# A minibinder against the helical face of bS20

An arginine stood out on the small ribosomal subunit protein bS20 from unclassified Candidatus Saccharibacteria: in the starting complex with an 87-residue minibinder, it formed salt bridges, hydrogen bonded and packed against nonpolar side chains all at once. All structures and binding outcomes described here were computed, and none was measured.

Target sequence: MPNIKSAQKRMRQNTSRYRENLSAKRAMRQAIKDSYDAIATGQQQQAREHAKTAQKAIDKAVKKGVIKKNTAARKKSRLNRQLEQAFASTTKTKSTSGGSQKQTSGSKEREAGSKK

Starting binder: DERVRPITRIMDQRAELERILIRLESARRVTREDIAFLRRDYREMNDIIAEADDDEDDQKAVDRLMEIKDSIRRRIRALEAKARRNQ

Co-folded model of the target and the binder:
């Protein structure tokens, strides 16, 4: 059995990490909720502003290891889909710069490691 | 350690919303209070979905529930328009 000081140190670390993770999760959830609420009431500008906050909070949560990259991509995709479904009839510019993509892309990492 | 899975709670919340929506869609009059109640329940569904949206199982079922949620949103908006006309 670990001694008392070792257990107390682990308890403090666990509490601090738990609180930090909860804060990151809470910020992410709140921004997503605010975005969905604005979507439900047709407030496009507010919904997009809350979605920007949500994307920042999702990225921060990935950095802290609170959620995985796959989970983050899913949350962003779901949020974007809800925005598009709600506001597709409003004016929206989609002209993203097309950029050339035929040039030699740098990352040819073959999944060769274990996948031949 | 699991008591009630979030997916089960989402399905229960959806069933409650569906029952209320069917009743109000059949009603002659829909009030602003009815709409506010639906919006609160809709927000509660979003909270439960956010809880279920961890890197856990059931993500396929969550995707289906997100589609149903979008249908519910559209129906609430239609009821909102109905309430406005009946005032």
């Amino acid at each position: 059995m670990p001694n008392i000081k070792s257990a107390q140190k682990r308890m403090r670390q666990n509490t601090s990490r738990y609180r930090e993770n909860l804060s990151a999760k809470r910020a992410m959830r709140q921004a997503i909720k605010d975005s969905y609420d604005a979507i439900a009431t047709g407030q496009q500008q507010q919904a997009r502003e809350h979605a920007k906050t949500a994307q920042k909070a999702i990225d921060k949560a990935v950095k802290k290891g609170v959620i995985k990259k796959n989970t983050a991509a899913r949350k962003k995709s779901r949020l974007n889909r809800q925005l598009e479904q709600a506001f597709a009839s409003t004016t929206k510019t989609k002209s993203t710069s097309g950029g050339s993509q035929k040039q030699t892309s740098g990352s040819k990492e073959r999944e060769a490691g274990s996948k031949k | 350690d699991e008591r009630v899975r979030p997916i089960t709670r989402i399905m229960d919340q959806r069933a409650e919303l569906e029952r209320i929506l069917i009743r109000l869609e059949s009603a002659r009059r829909v009030t602003r209070e009815d709409i506010a109640f639906l919006r609160r329940d809709y927000r509660e569904m979003n909270d439960i979905i956010a809880e279920a949206d961890d890197d856990e199982d059931d993500q396929k079922a969550v995707d289906r529930l997100m589609e149903i949620k979008d249908s519910i949103r559209r129906r609430i908006r239609a009821l909102e328009a109905k309430a406005r006309r009946n005032q």

That arginine, Arg78, belonged to a basic patch on the target with Lys25, Arg29, Arg74 and Lys75. A less polar surface included target Tyr36, Ile39, Ala40 and Ala86. The binder covered both with helices 2 and 3. Each mutant was built from and compared with the reference, the best design up to that point.

## Around the turn between helices 2 and 3

With D54Q, computed binding went down. Binder Asp54 had formed a salt bridge with target Lys25, and the mutant could not be placed reliably. Glutamine carries no charge, so the loss of that attraction was a likely cause.

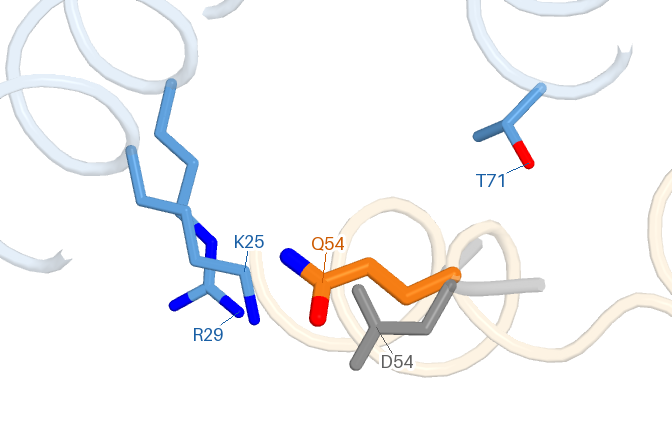
D54Q laid onto the earlier pose, with the old side chain gray, the new one orange, and target Lys25, Arg29 and Thr71 blue. Only one of the repeated predictions is pictured each time, with dashes for its possible hydrogen bonds; some don't hold up in repeat predictions, and the text doesn't count them.

Next door, D55Q left predicted binding essentially unchanged and was not kept. Binder Asp55 had only grazed target Arg74, and glutamine found no lasting partner, suggesting that this charge contributed little.

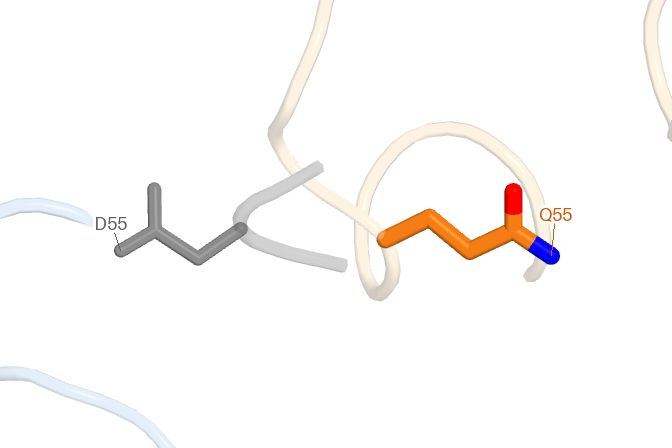
D55Q, with the old binder laid onto the new pose and no target residue near enough to draw.

Q59D was disfavored by the calculation. In helix 3, binder Gln59 had hydrogen bonded to target Arg74 and Arg78 and rested against Arg74. The mutant's pose was uncertain. An acid might seem a natural partner for arginines, but aspartate is shorter and may have lacked the reach or bonding geometry of the amide.

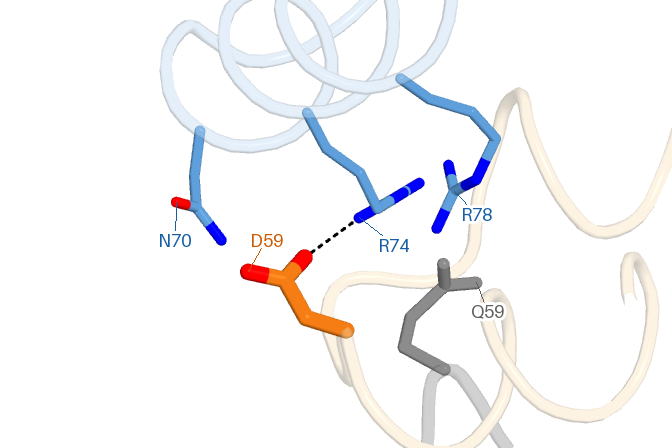
Q59D with target Asn70, Arg74 and Arg78.

The D53F mutant was a poorer predicted binder. Near the end of helix 2, binder Asp53 had made salt bridges with target Arg74, Lys75 and Arg78. No dependable arrangement emerged for phenylalanine, whose bulky, uncharged ring was probably ill suited to this positive cluster.

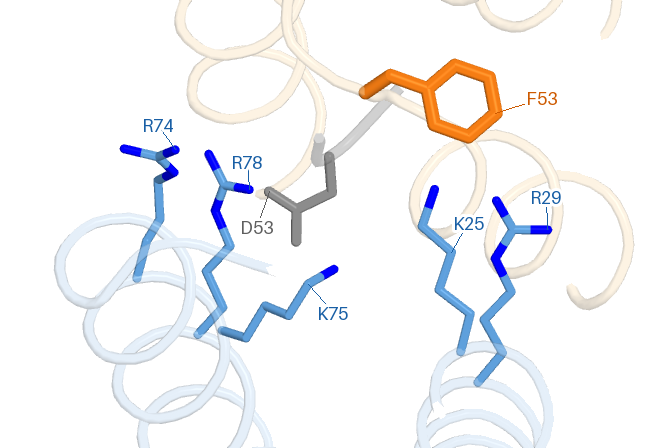
D53F laid onto the earlier pose, with target Lys25, Arg29, Arg74, Lys75 and Arg78.

At the same position, D53E greatly improved predicted binding and became the reference. Binder Glu53 kept the salt bridges to target Lys75 and Arg78 but not Arg74. Elsewhere, binder Met66 gained a backbone hydrogen bond with target Gln82, while binder Arg43 lost its salt bridge to target Asp37. The longer acid may have let the helices settle more comfortably, although the contacts alone did not explain so large a gain.

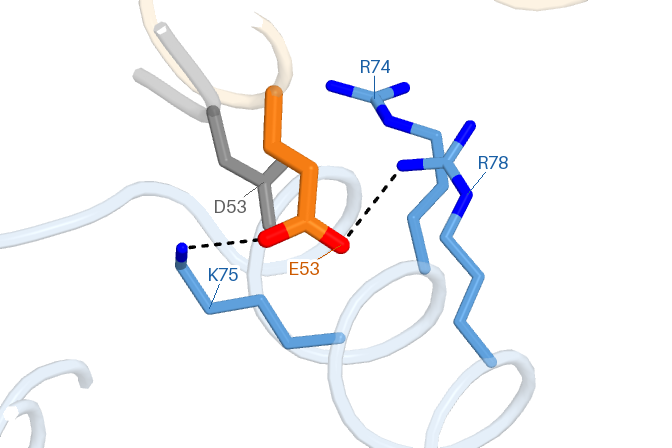
D53E with target Arg74, Lys75 and Arg78.

## The loops and the faces of the contact helices

R5S made no real difference to computed binding, so Arg5 stayed. This position lay in a loop near the binder's amino terminus, where neither side chain engaged the target consistently. Binder Glu53 picked up packing against target Lys75, without evident benefit.

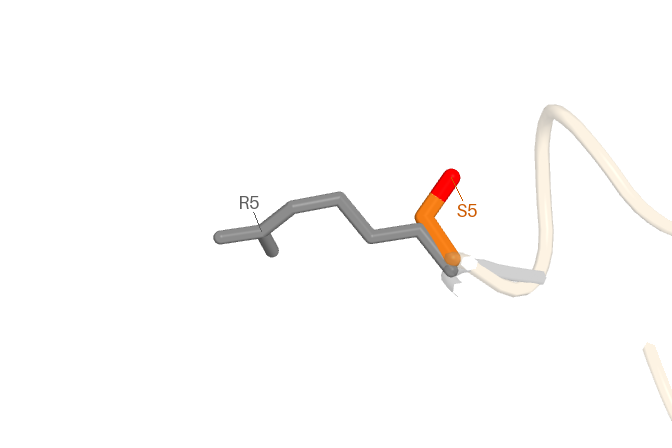
R5S, with no target residue close enough to be shown.

D58Y+D63E+M66L came out far behind in the prediction. Binder Asp58, in a loop, had no regular partner, but Asp63 had paired with target Arg78, and binder Met66 had lain against target Tyr36, Arg78 and Gln82. The mutant had no well-defined pose. Lengthening the acid or replacing flexible methionine with branched leucine could have disturbed the fit around Arg78, but the effects could not be separated.

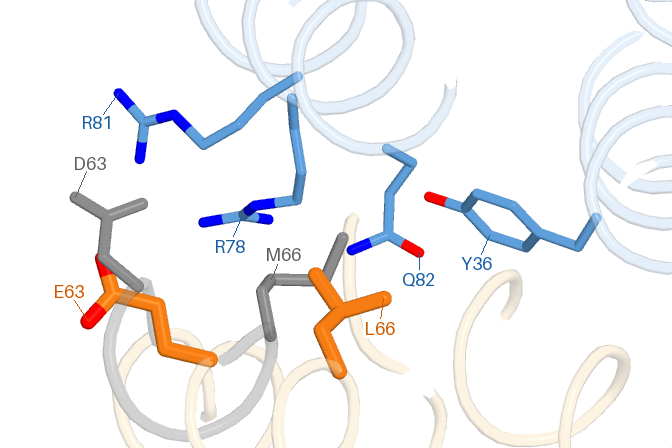
M66L and D63E with target Tyr36, Arg78, Arg81 and Gln82.

For D54N+Q59H+D70E, predicted binding was sharply reduced. In the reference, binder Asp54 now formed salt bridges with target Arg29 and Lys75, whereas neutral Asn54 merely leaned on Arg29. Binder His59 kept the hydrogen bond to target Arg74 but lost those to Arg78. Binder Glu70 reached target Gln85 with a hydrogen bond, where Asp70 had hardly made contact. Losses at the basic patch plausibly outweighed this gain, though no single substitution could be blamed.

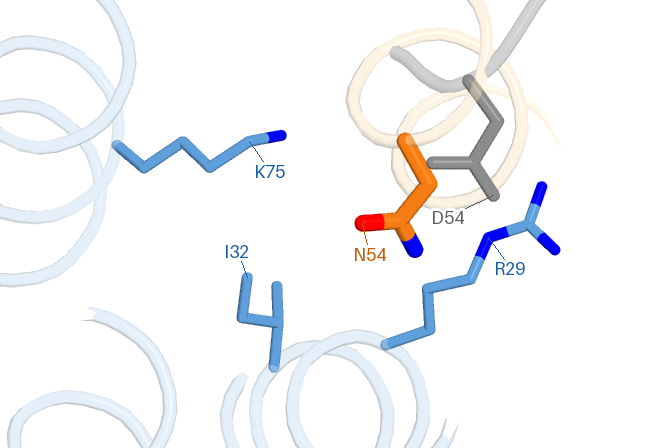
D54N, with the old binder laid onto the new pose, beside target Arg29, Ile32 and Lys75.

The calculation strongly disfavored Y42I+E53V+Q59S. These substitutions removed the binder ring resting on target Ala40, the acid paired with target Lys75 and Arg78, and the amide bonded to target Arg74 and Arg78. The shorter replacements probably could not supply those interactions, but the complex was too uncertain to show which loss mattered.

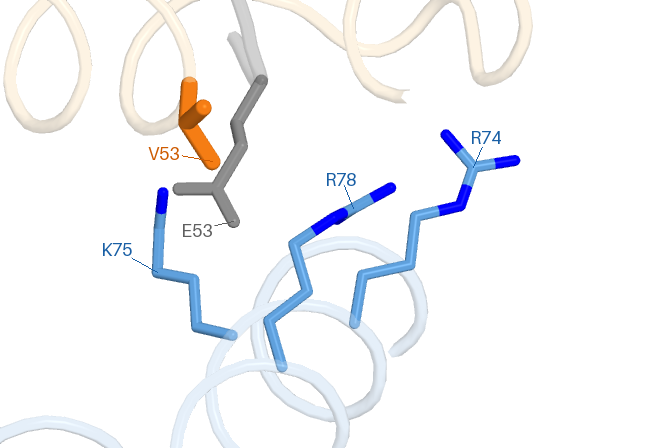
E53V with target Arg74, Lys75 and Arg78.

D70N lowered computed binding. Binder Asp70 in helix 3 had only brushed target Gln82 and Gln85, and asparagine hydrogen bonded to both. However, the backbone hydrogen bond between binder Met66 and target Gln82 disappeared. That trade may have been unprofitable, since new hydrogen bonds at a surface often just replace bonds to water.

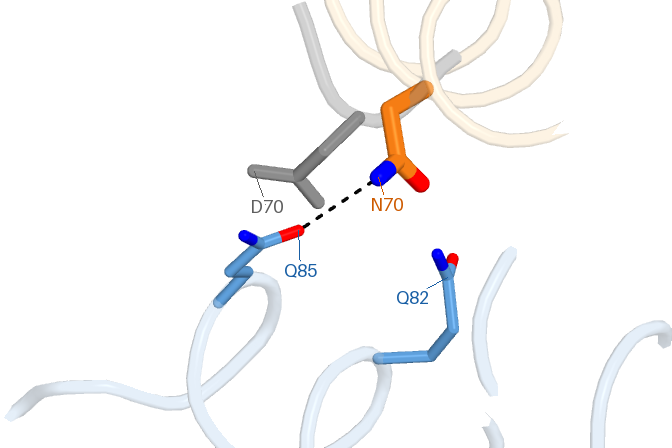
D70N with target Gln82 and Gln85.

V62K+D63E+R73E gave a much poorer predicted binder, with no trustworthy placement on the target. Binder Val62 and Asp63 had both contacted target Arg78, while binder Arg73 had covered target Ile39, Ala40 and Ala86. A lysine near an arginine risks repulsion, and glutamate offers a nonpolar patch less to pack against than arginine does. Any of the substitutions might have contributed.

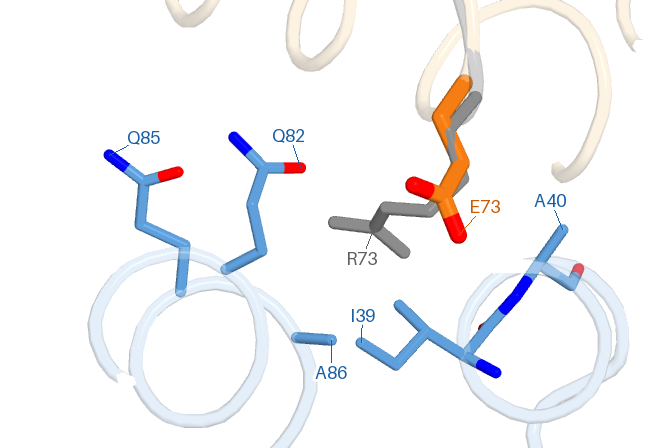
R73E laid onto the earlier pose, with target Ile39, Ala40, Gln82, Gln85 and Ala86.

With D63E alone, computed binding went down steeply. Yet binder Glu63 kept the salt bridge to target Arg78 and added another to Arg81. Binder Arg43 regained its pairing with target Asp37 but also approached the like charge of target Lys33. These contacts did not readily explain the drop. Still, the result suggested that D63E could have burdened both earlier combinations containing it.

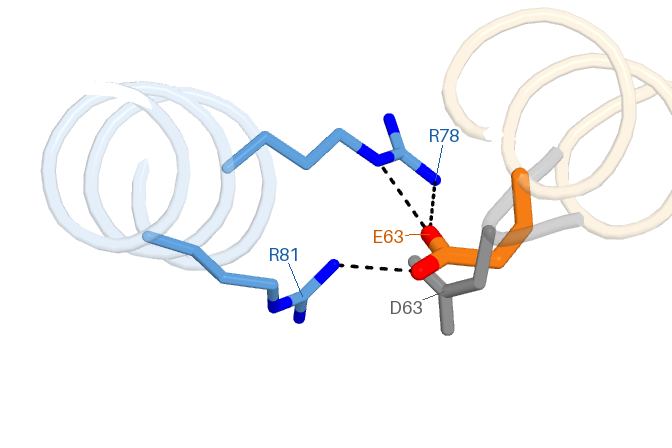
D63E with target Arg78 and Arg81.

## Along helix 2 and across to helix 3

N46R was heavily disfavored by the calculation, leaving the D53E design as the reference. Binder Asn46 had sat against target Tyr36, and the mutant's position could not be established. A long, positive side chain may have been crowded there or repelled by nearby target Lys33.

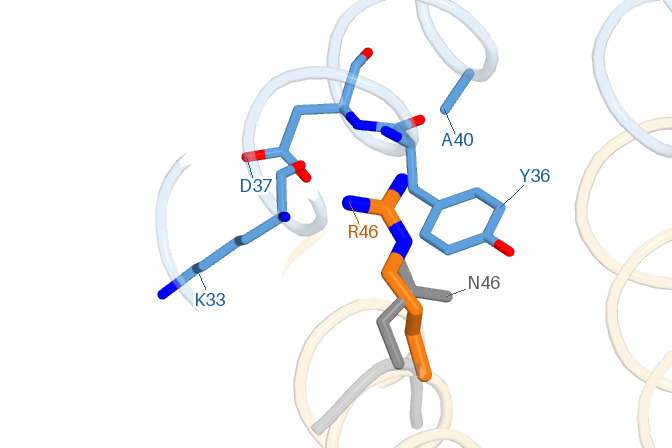
N46R laid onto the earlier pose, with target Lys33, Tyr36, Asp37 and Ala40.

A50V+K60R+D70N came out ahead in the prediction, and all three substitutions joined D53E in the reference. Binder Ala50 had scarcely reached the target, whereas Val50 nestled against target Arg29, Ile32, Lys33 and Tyr36. Binder Arg60, like the lysine before it, made no persistent contact, and Asn70 again bonded to target Gln82 and Gln85.

Nearby, target Tyr36 gained packing from binder Ile49 and a hydrogen bond with binder Glu53, which gave up its salt bridge to target Lys75. Binder Asn46 also bonded to target Asp37. Because D70N alone had been unfavorable, closer nonpolar packing was a plausible explanation, but A50V was never tested by itself.

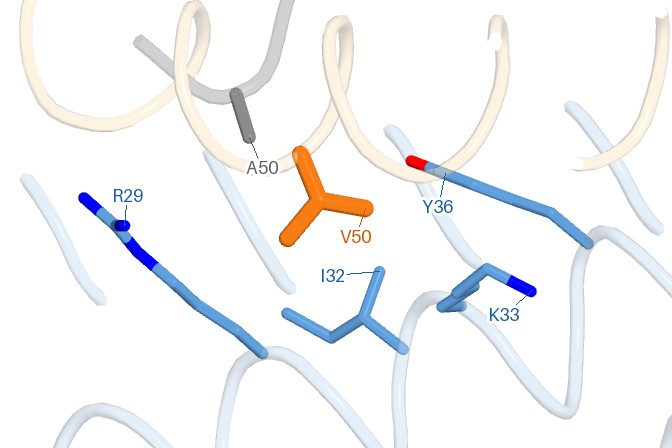
A50V with target Arg29, Ile32, Lys33 and Tyr36.

With D47S, computed binding went up, and this mutant became the reference. Both aspartate and serine at binder position 47 lay against target Lys33, so the contacts offered no clear reason. The starting design's salt bridge here had already gone, and a small neutral residue may have been cheaper to shield from water.

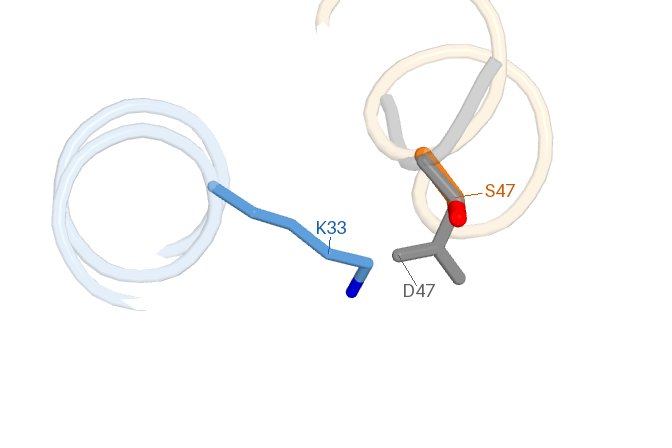
D47S with target Lys33.

Q59E reduced predicted binding. Binder Glu59 still rested on target Arg74 but lacked glutamine's hydrogen bonds to Arg74 and Arg78, and binder Glu53 lost packing against target Tyr36 and Arg78. Since glutamate matches glutamine in length, this result and Q59D together pointed to a preference for the neutral amide.

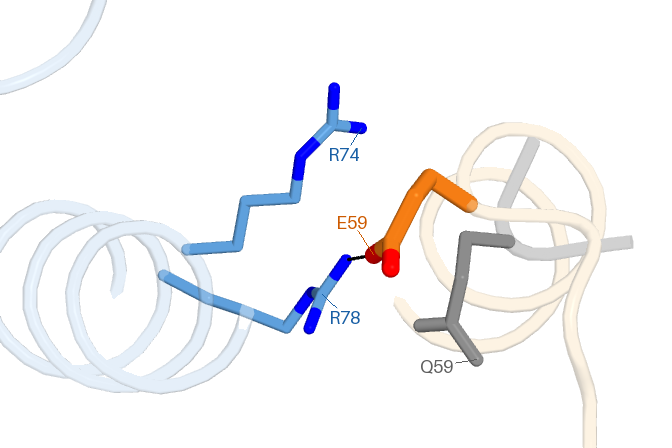
Q59E with target Arg74 and Arg78.

The V62Y mutant fell far behind in the prediction. Binder Val62 had pressed against target Arg78, which the tyrosine only skimmed. Binder Ile49 and Glu53 both lost their hold on target Tyr36, although Glu53 recovered its salt bridge to target Lys75. The large ring apparently shifted the fit well beyond its own position.

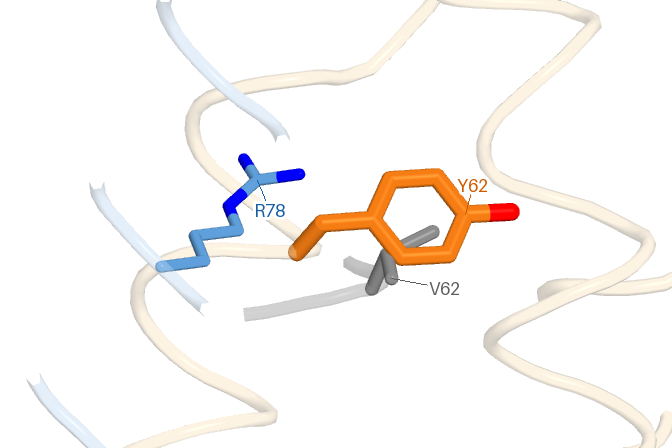
V62Y with target Arg78.

V50F produced a far poorer predicted binder. Binder Phe50 still touched target Ile32, Lys33 and Tyr36, but no longer Arg29. Binder Arg43, Asn46 and Ser47 lost their packing against target Asp37, Tyr36 and Lys33, respectively. The ring was probably too large and wedged this stretch of helix 2 away.

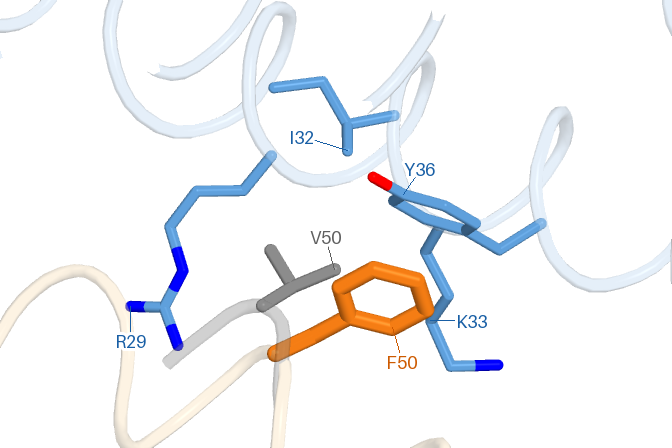
V50F with target Arg29, Ile32, Lys33 and Tyr36.

## The interface as a whole

The best design carried D47S+A50V+D53E+K60R+D70N. Its predicted binding was far better than that of the starting binder, and its interface was modelled with confidence.

Final binder: DERVRPITRIMDQRAELERILIRLESARRVTREDIAFLRRDYREMNSIIVEAEDDEDDQRAVDRLMEIKNSIRRRIRALEAKARRNQ

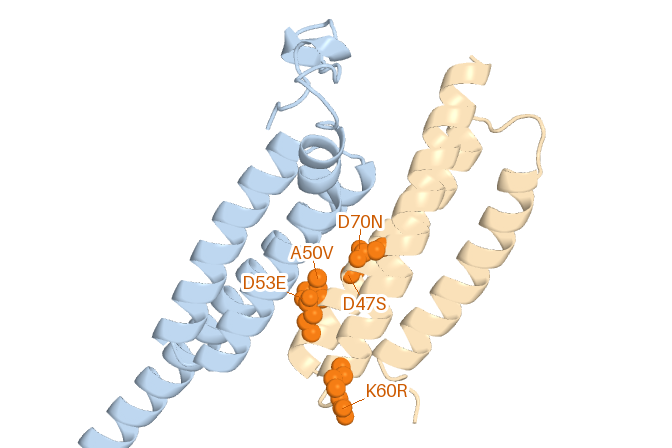
The final complex, with the target pale blue, the binder pale orange and the side chains that differ from the start as orange spheres.

At the target's basic patch, the predictions favored acids of particular lengths: glutamate at binder position 53 and aspartate at 63, both paired with target Arg78, and aspartate at 54 beside target Arg29 and Lys75. Binder position 59 did best as neutral glutamine. For packing, the favored design used compact valines at 50 and 62 and a small serine at 47. It also retained binder Asn46 and Met66 against target Tyr36, and binder Tyr42 and Arg73 over target Ala40, although positions 42, 66 and 73 were changed only in combinations.

The predictions argued against aromatic rings at binder positions 50, 53 and 62, arginine at 46, loss of charge at 53 or 54, an acid at 59 and a longer acid at 63. Overall, they favored precisely placed negative charges beside modestly sized nonpolar side chains that let both helices lie close to the target.